Designing a minibinder for an Fe/B12 periplasmic-binding domain-containing protein

The chemical problem at this site was to cover an exposed helix rich in leucine and isoleucine while accommodating the charged residues around it. Nonpolar surface generally calls for close packing, whereas charged groups need water or a polar partner. The target was an Fe/B12 periplasmic-binding domain-containing protein from Leotiomycetes, possibly a single domain of it.

Target sequence: MSIIHPAINPCPHTQPSKTAPPENIPRTSLLLLILIPHQYPHTPHRPLSPSPDYHSDVSIFGPYKLVTVNKVPARAKILIGRVVEDVKEDYTIEYVKNAERLEDVKAMVEEQQPDVLFVASMWTTEEANEIQSIAKSTKPGIKTMAIPHGLQVEKGPDAVVEFLKKQWPGLVDN

The starting binder had 64 residues in three helices: MIELYREVLEEVKKNGLYDKFRKFRREIYEAMANGESLDKFLPSEPMDEFMEIYERVLRRRAGR

Folding the sequences together gives this model.
Amino acid sequence: MSIIHPAINPCPHTQPSKTAPPENIPRTSLLLLILIPHQYPHTPHRPLSPSPDYHSDVSIFGPYKLVTVNKVPARAKILIGRVVEDVKEDYTIEYVKNAERLEDVKAMVEEQQPDVLFVASMWTTEEANEIQSIAKSTKPGIKTMAIPHGLQVEKGPDAVVEFLKKQWPGLVDN
Amino acid sequence: MIELYREVLEEVKKNGLYDKFRKFRREIYEAMANGESLDKFLPSEPMDEFMEIYERVLRRRAGR
Repeated sequence: MSIIHPAINPCPHTQPSKTAPPENIPRTSLLLLILIPHQYPHTPHRPLSPSPDYHSDVSIFGPYKLVTVNKVPARAKILIGRVVEDVKEDYTIEYVKNAERLEDVKAMVEEQQPDVLFVASMWTTEEANEIQSIAKSTKPGIKTMAIPHGLQVEKGPDAVVEFLKKQWPGLVDN
Repeated sequence: MIELYREVLEEVKKNGLYDKFRKFRREIYEAMANGESLDKFLPSEPMDEFMEIYERVLRRRAGR
């Protein structure tokens, strides 16, 4: 069928067995998969669409409105900027605001209605739990993540960026 | 197809390979933009690595 016999060099005998685990998957099959984001160009905003399920002019995943809770806003901007840039081909993340203090979190969540909130690594476990609790009580359904306390000090900012990128799919895929 | 892509991307990220995947994809996109054949990517080491991930995802989807 036209669906896929996608060997780049079409070997006449490369028919994989379909009755068991796929043992002989064509590499061109993966190429086609990798090219999916090329078929959906990155857009800087999400148009409202009455056809919600598979409108072809929308980014593959997103947009997600992101806020942070970080005592050092400039550092948050740098770290989040790296995450946004590194995943932009697949995810559209709109980083919109930071709260520097725990008492500002409720107001920020009310104002911004974010999809995702990150708690920076300088907050203790107890403080991070409280921040996440405030966010979730303010907007049910918000996704929150706390960077492990001390991670940036112990392993540096590259480790924080890698942690966030690693955790992102499980966080946003519901 | 998009759901399969999402699962492959999740598996890539869980294995800490997203930066390598992104670089590989960028090289493929650039070759396409230049009108070059993509045949050189098929025997490449990144293809070997990502095929292992892709096969794992496909087996998982087949209900195993």

The target's nonpolar stretch ran from L30 to P37, with R27 just before it, an acidic patch at D86, E89 and D90, and K165, K166 and P169 nearby. All structures and effects on binding described here were computed, with none measured. Each variant was made from the best design so far, called the incumbent, and compared with it. Changed positions always belong to the binder.

1. I to V at position 28 ranked about the same as the starting design. In the binder's second helix, I28 had packed against target L31, and the smaller valine touched I34 and L35 as well. Either branched side chain apparently suited this nonpolar surface, and isoleucine stayed.

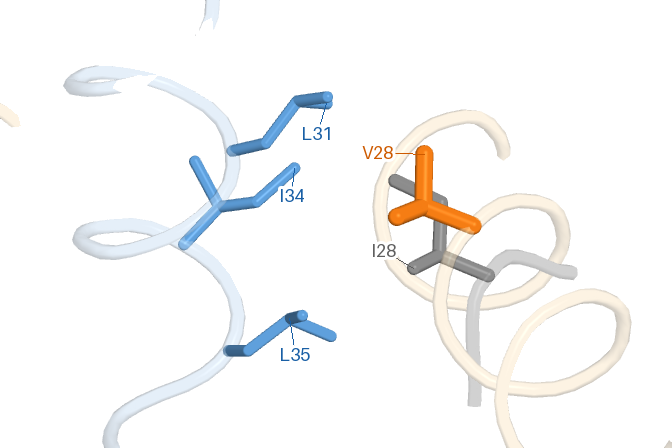
I to V at position 28 beside target L31, I34 and L35, with the old side chain gray, the new one orange and target residues blue. Each close-up shows one of several predicted models, with close polar atoms joined by dashes; the text goes by what most predictions agree on, which may be fewer bonds.

2. Y to I at position 29, together with M to W at position 51, ranked better. Isoleucine kept the tyrosine's packing against target L35 and H38 but gave up a hydrogen bond to the H38 backbone. In the third helix, tryptophan retained the methionine's contacts with target I25, R27 and L30 and also reached P26. The broad ring may have covered this patch more fully, although neither change was tested alone. Both were carried forward in the new incumbent.

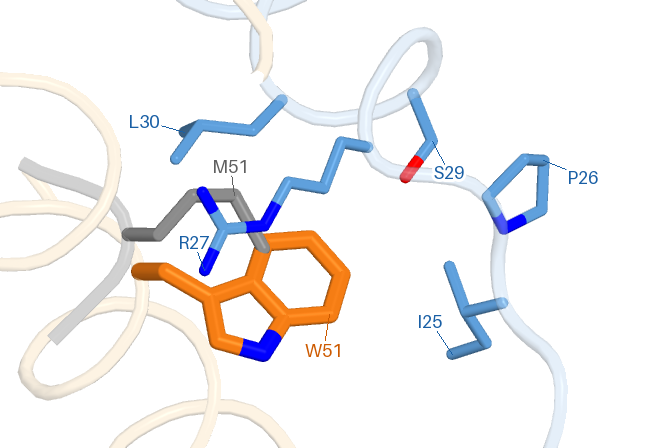
M to W at position 51, with target I25, P26, R27, S29 and L30.

3. With F to R at position 21, the variant ranked far worse. F21, in the second helix, had rested on target I34, and with arginine the binder could no longer be placed reliably. A charged group was probably a poor substitute for a ring against this nonpolar side chain.

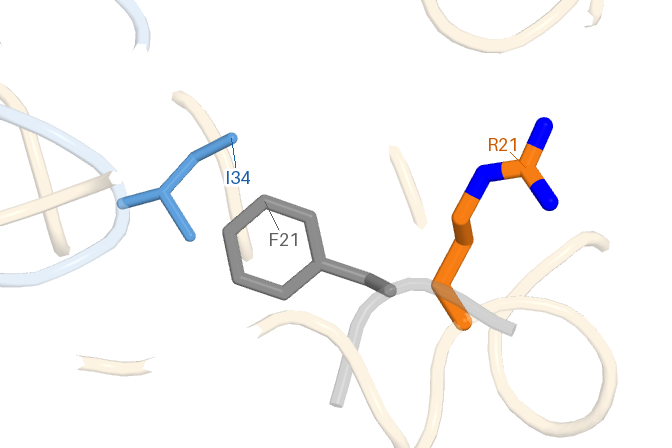
F to R at position 21, overlaid on the incumbent's pose near target I34.

4. F to A at position 24 ranked worse. One helical turn along from F21, this phenylalanine also lay against target I34. The alanine variant's placement was uncertain, but a lone methyl group would plausibly leave a gap where the ring had been.

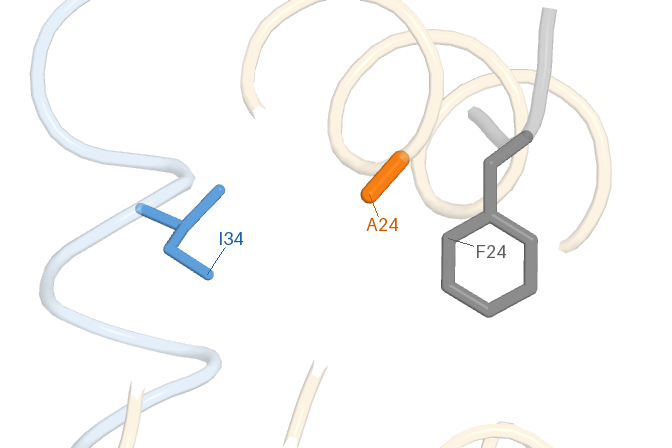
F to A at position 24, with target I34.

5. Changing K to R at position 13 left the ranking essentially level. This first-helix lysine had contacted target Y91 and P169 and hydrogen-bonded to Y91. Arginine kept the packing but bonded to the backbone of target K165 instead. One long, positive side chain seemed to serve as well as the other, and lysine remained.

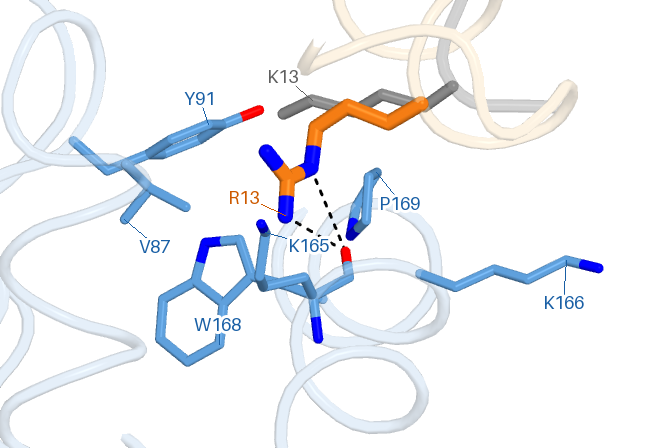
K to R at position 13, with target residues including Y91, K165, K166 and P169.

6. The variant with F to L at position 24 ranked worse. Leucine only grazed target I34, where phenylalanine had packed, and shifts elsewhere, including a new contact from binder M47 to I34, did not compensate. Taken with the alanine result, this suggested that the position needed the size or shape of the ring as well as nonpolar character.

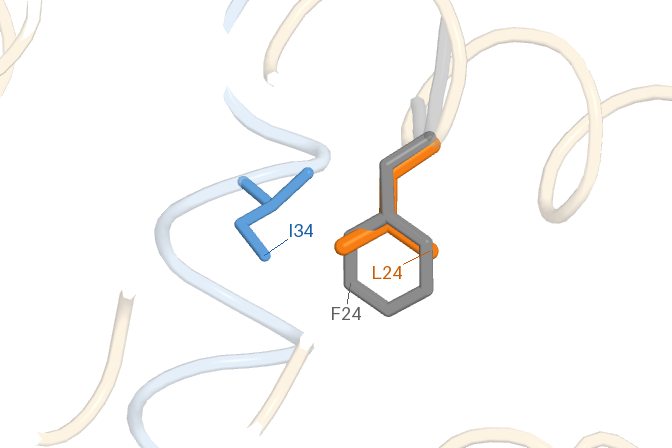
F to L at position 24 near target I34, with the old binder overlaid on the new pose.

7. L to F at position 4, combined with E to D at position 10, ranked far worse. In the first helix, L4 had packed on target L33, while E10 sat near the similarly charged target D173. The variant yielded no dependable model of the complex. Phenylalanine may have crowded L33, and aspartate kept the negative charge while being less favorable in a helix, but the two effects could not be separated.

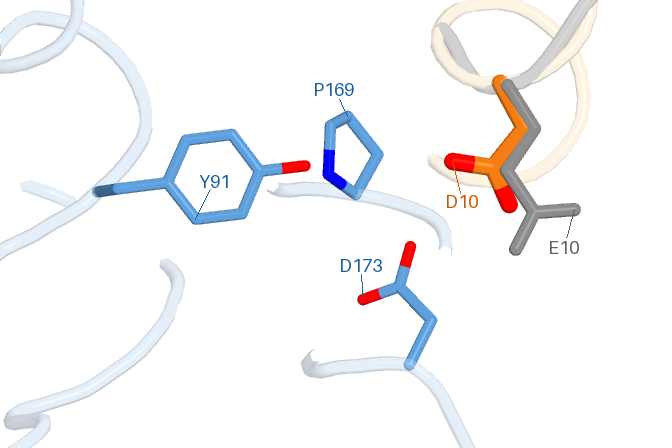
E to D at position 10, overlaid on the incumbent's pose with target Y91, P169 and D173.

8. M to E at position 47 produced a variant that ranked worse. This third-helix methionine had lain against target R27, L30 and L31, and with glutamate the binding arrangement was unresolved. Although an acid might pair with R27, placing its charge against the leucines probably cost more than such a pairing could return.

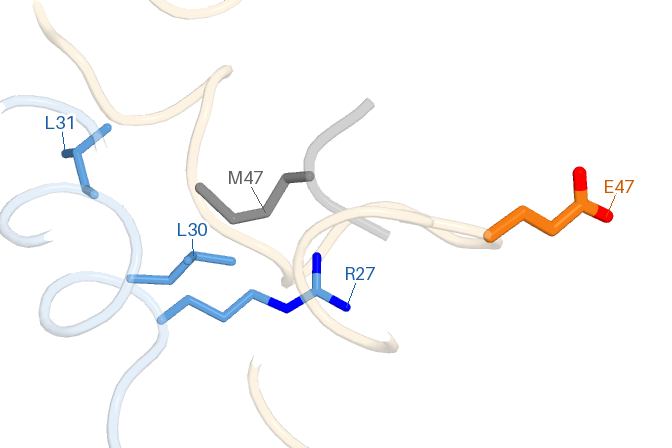
M to E at position 47, overlaid on the incumbent's pose with target R27, L30 and L31.

9. After D to Y at position 48, the design ranked far worse. D48 had formed a salt bridge with target R27, and the tyrosine variant had no well-defined position on the target. Lost charge pairing was a likely cause, perhaps compounded by bulk. R27 thus appeared to favor nonpolar packing from position 47 and an acid next door.

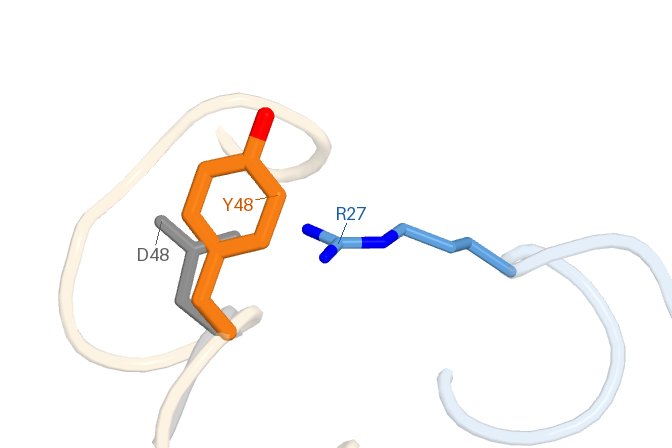
D to Y at position 48, overlaid on the incumbent's pose beside target R27.

10. G to A at position 63 made no appreciable difference to the ranking. Neither residue held a lasting contact with the target from this spot near the binder's C terminus, so the added methyl group presumably had little to act on. Glycine was kept.

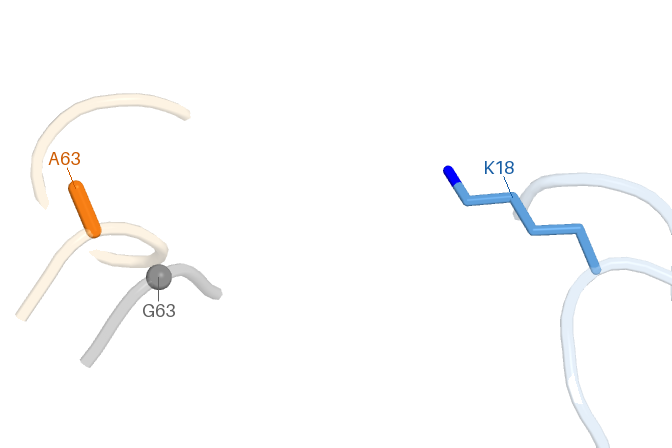
G to A at position 63, with target K18.

11. The change of D to W at position 19 ranked far worse. This second-helix aspartate had made a salt bridge with target K165, despite lying near the acidic E162. With tryptophan, no trustworthy complex emerged. Removing the like-charge neighbor was evidently insufficient, perhaps because the bridge was lost and a large ring fitted poorly among charged residues.

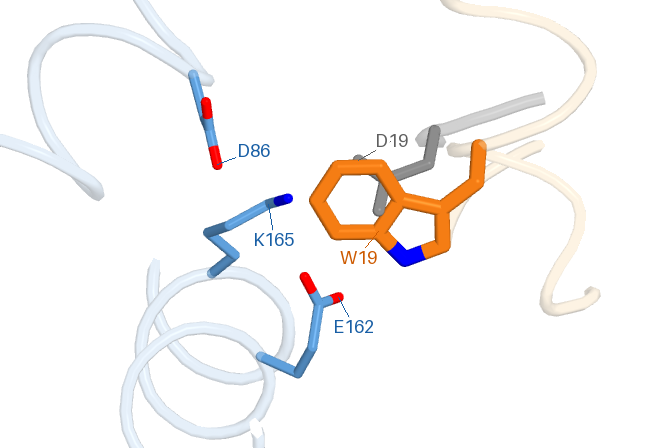
D to W at position 19, overlaid on the incumbent's pose with target D86, E162 and K165.

12. R to M at position 25, paired with M to V at position 32, ranked worse. In the second helix, R25 had packed on target I34 and formed salt bridges with E89 and D90, while M32 touched target L35. The variant's docking was uncertain. Methionine could not replace the charge pairing and valine had less reach, so either change might have been responsible.

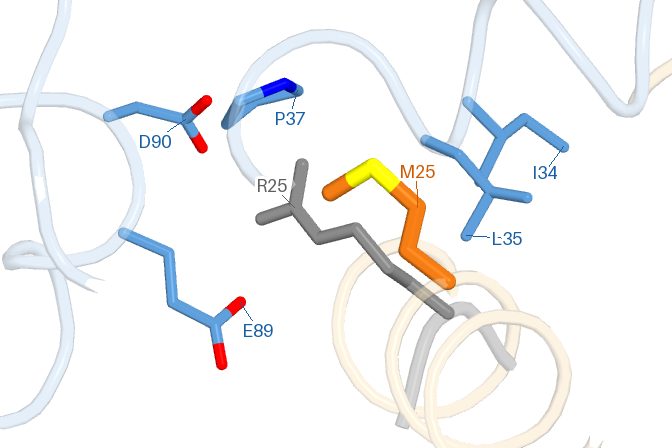
R to M at position 25, overlaid on the incumbent's pose with target I34, L35, P37, E89 and D90.

13. With K to V at position 13, the variant ranked far better. Valine gave up the lysine's packing and hydrogen bond with target Y91, kept P169 and gained K166. A compact, uncharged side chain may have fitted against the proline and the hydrocarbon part of K166, without bringing positive charge near the target's lysines as lysine and arginine both did. Elsewhere, binder R26 gained a salt bridge with target E89, though that had also appeared with arginine at position 13, to no benefit. This variant became the incumbent.

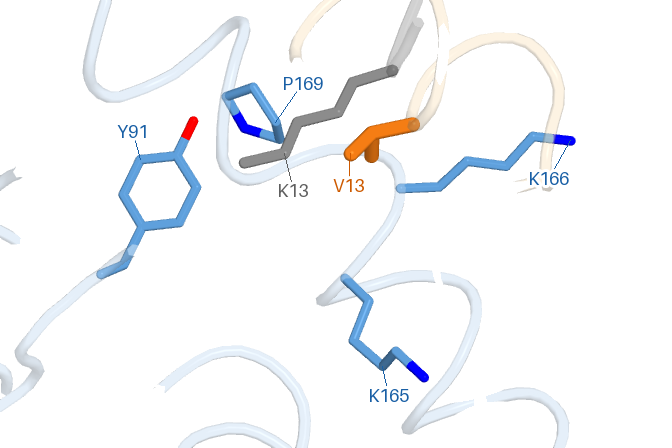
K to V at position 13, with target Y91, K165, K166 and P169.

14. L to M at position 9, along with V to T at position 13, ranked worse. In the first helix, L9 had packed against target F61, D90 and Y91, whereas methionine merely brushed D90. Threonine kept the valine's contacts with target K166 and P169 but introduced a hydroxyl group. The lost packing was the more visible difference, though the added polarity could also have mattered.

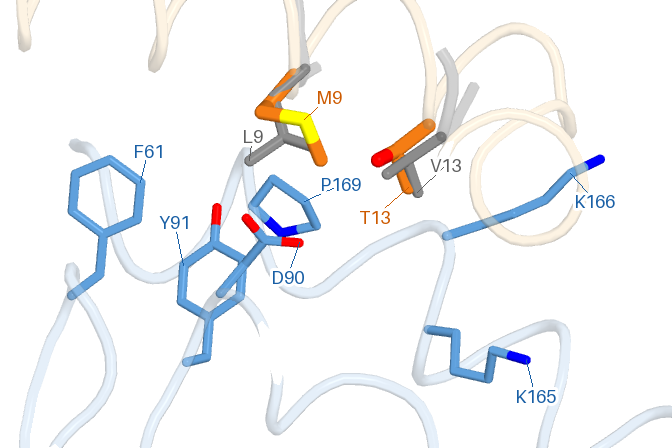
L to M at position 9 and V to T at position 13, with target residues including F61, D90, Y91, K166 and P169.

15. R to H at position 25, this time as a single change, ranked worse. Histidine packed on target I34 and H38 and hydrogen-bonded to the I34 backbone and to H38, but the arginine's salt bridges with E89 and D90 disappeared. Even a new bridge from binder R22 to target D90 did not make up the difference. This acidic patch seemed to favor a long, positive side chain at position 25, consistent with the earlier methionine variant.

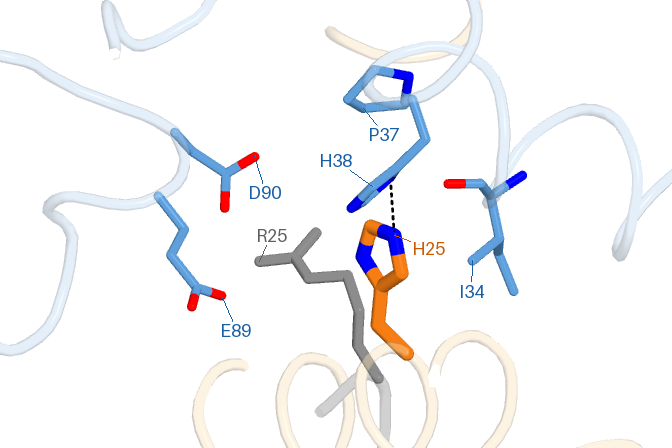
R to H at position 25, with target I34, P37, H38, E89 and D90.

16. Y to G at position 18 ranked better. This second-helix tyrosine had packed on target V87 and D90 and hydrogen-bonded to D90, while glycine made no persistent contact. Binder R22 picked up V87 but lost its salt bridge with target E89. Removing the ring may have let the helix settle differently, but the contacts did not explain the gain, and glycine usually destabilizes helices. The change was retained in the new incumbent.

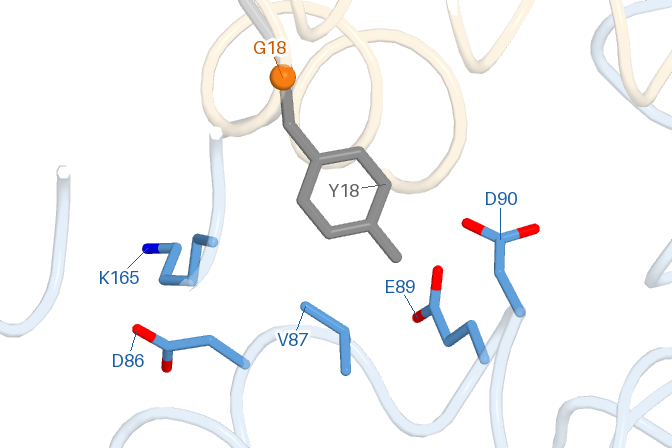
Y to G at position 18, with target D86, V87, E89, D90 and K165.

17. F to Y at position 50 ranked far worse. F50, in the third helix, had only a marginal contact with target L30, yet the tyrosine variant could not be positioned with confidence. So light a contact did not account for the drop. One possibility was that the added hydroxyl disturbed nonpolar packing within the binder.

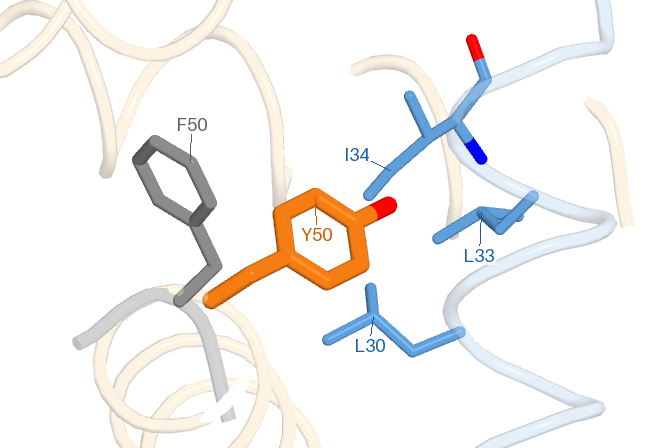
F to Y at position 50, overlaid on the incumbent's pose with target L30, L33 and I34.

The best design overall was variant 16, which carried K to V at position 13, Y to G at position 18, Y to I at position 29 and M to W at position 51. It ranked far better than the start, and its interface was predicted with confidence.

Final sequence: MIELYREVLEEVVKNGLGDKFRKFRREIIEAMANGESLDKFLPSEPMDEFWEIYERVLRRRAGR

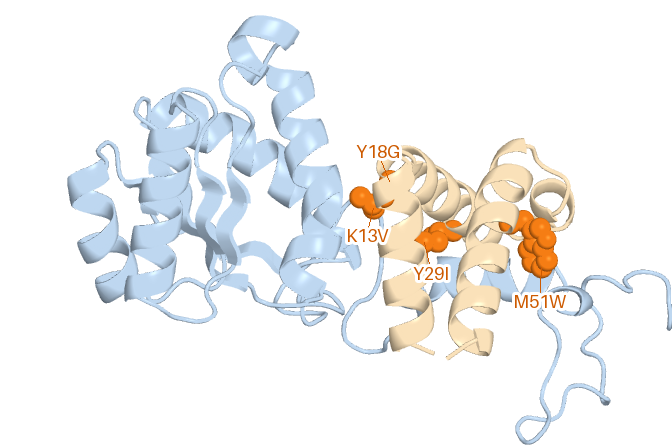
The whole final complex, with the target pale blue, the binder pale orange and side chains that differ from the start as orange spheres.

For this target, the predictions favored close nonpolar cover of the exposed helix: binder F21 and F24 against target I34, M47 against target L30 and L31, and isoleucine or valine at position 28. Binder I29 and W51 were favored as a pair, while support for L4, L9 and M32 came only from combined changes. Around that core, the predictions favored charge pairing, with binder R25 facing target E89 and D90, binder D48 facing target R27, and binder D19 facing target K165. Position 13 did best with a compact valine against target K166 and P169, and position 18 did better with glycine than with tyrosine. The changes to avoid, by these predictions, were adding charge at positions 21 or 47, shrinking F24, removing the charge of R25, replacing D19 or D48 with aromatic rings, and adding a hydroxyl to F50.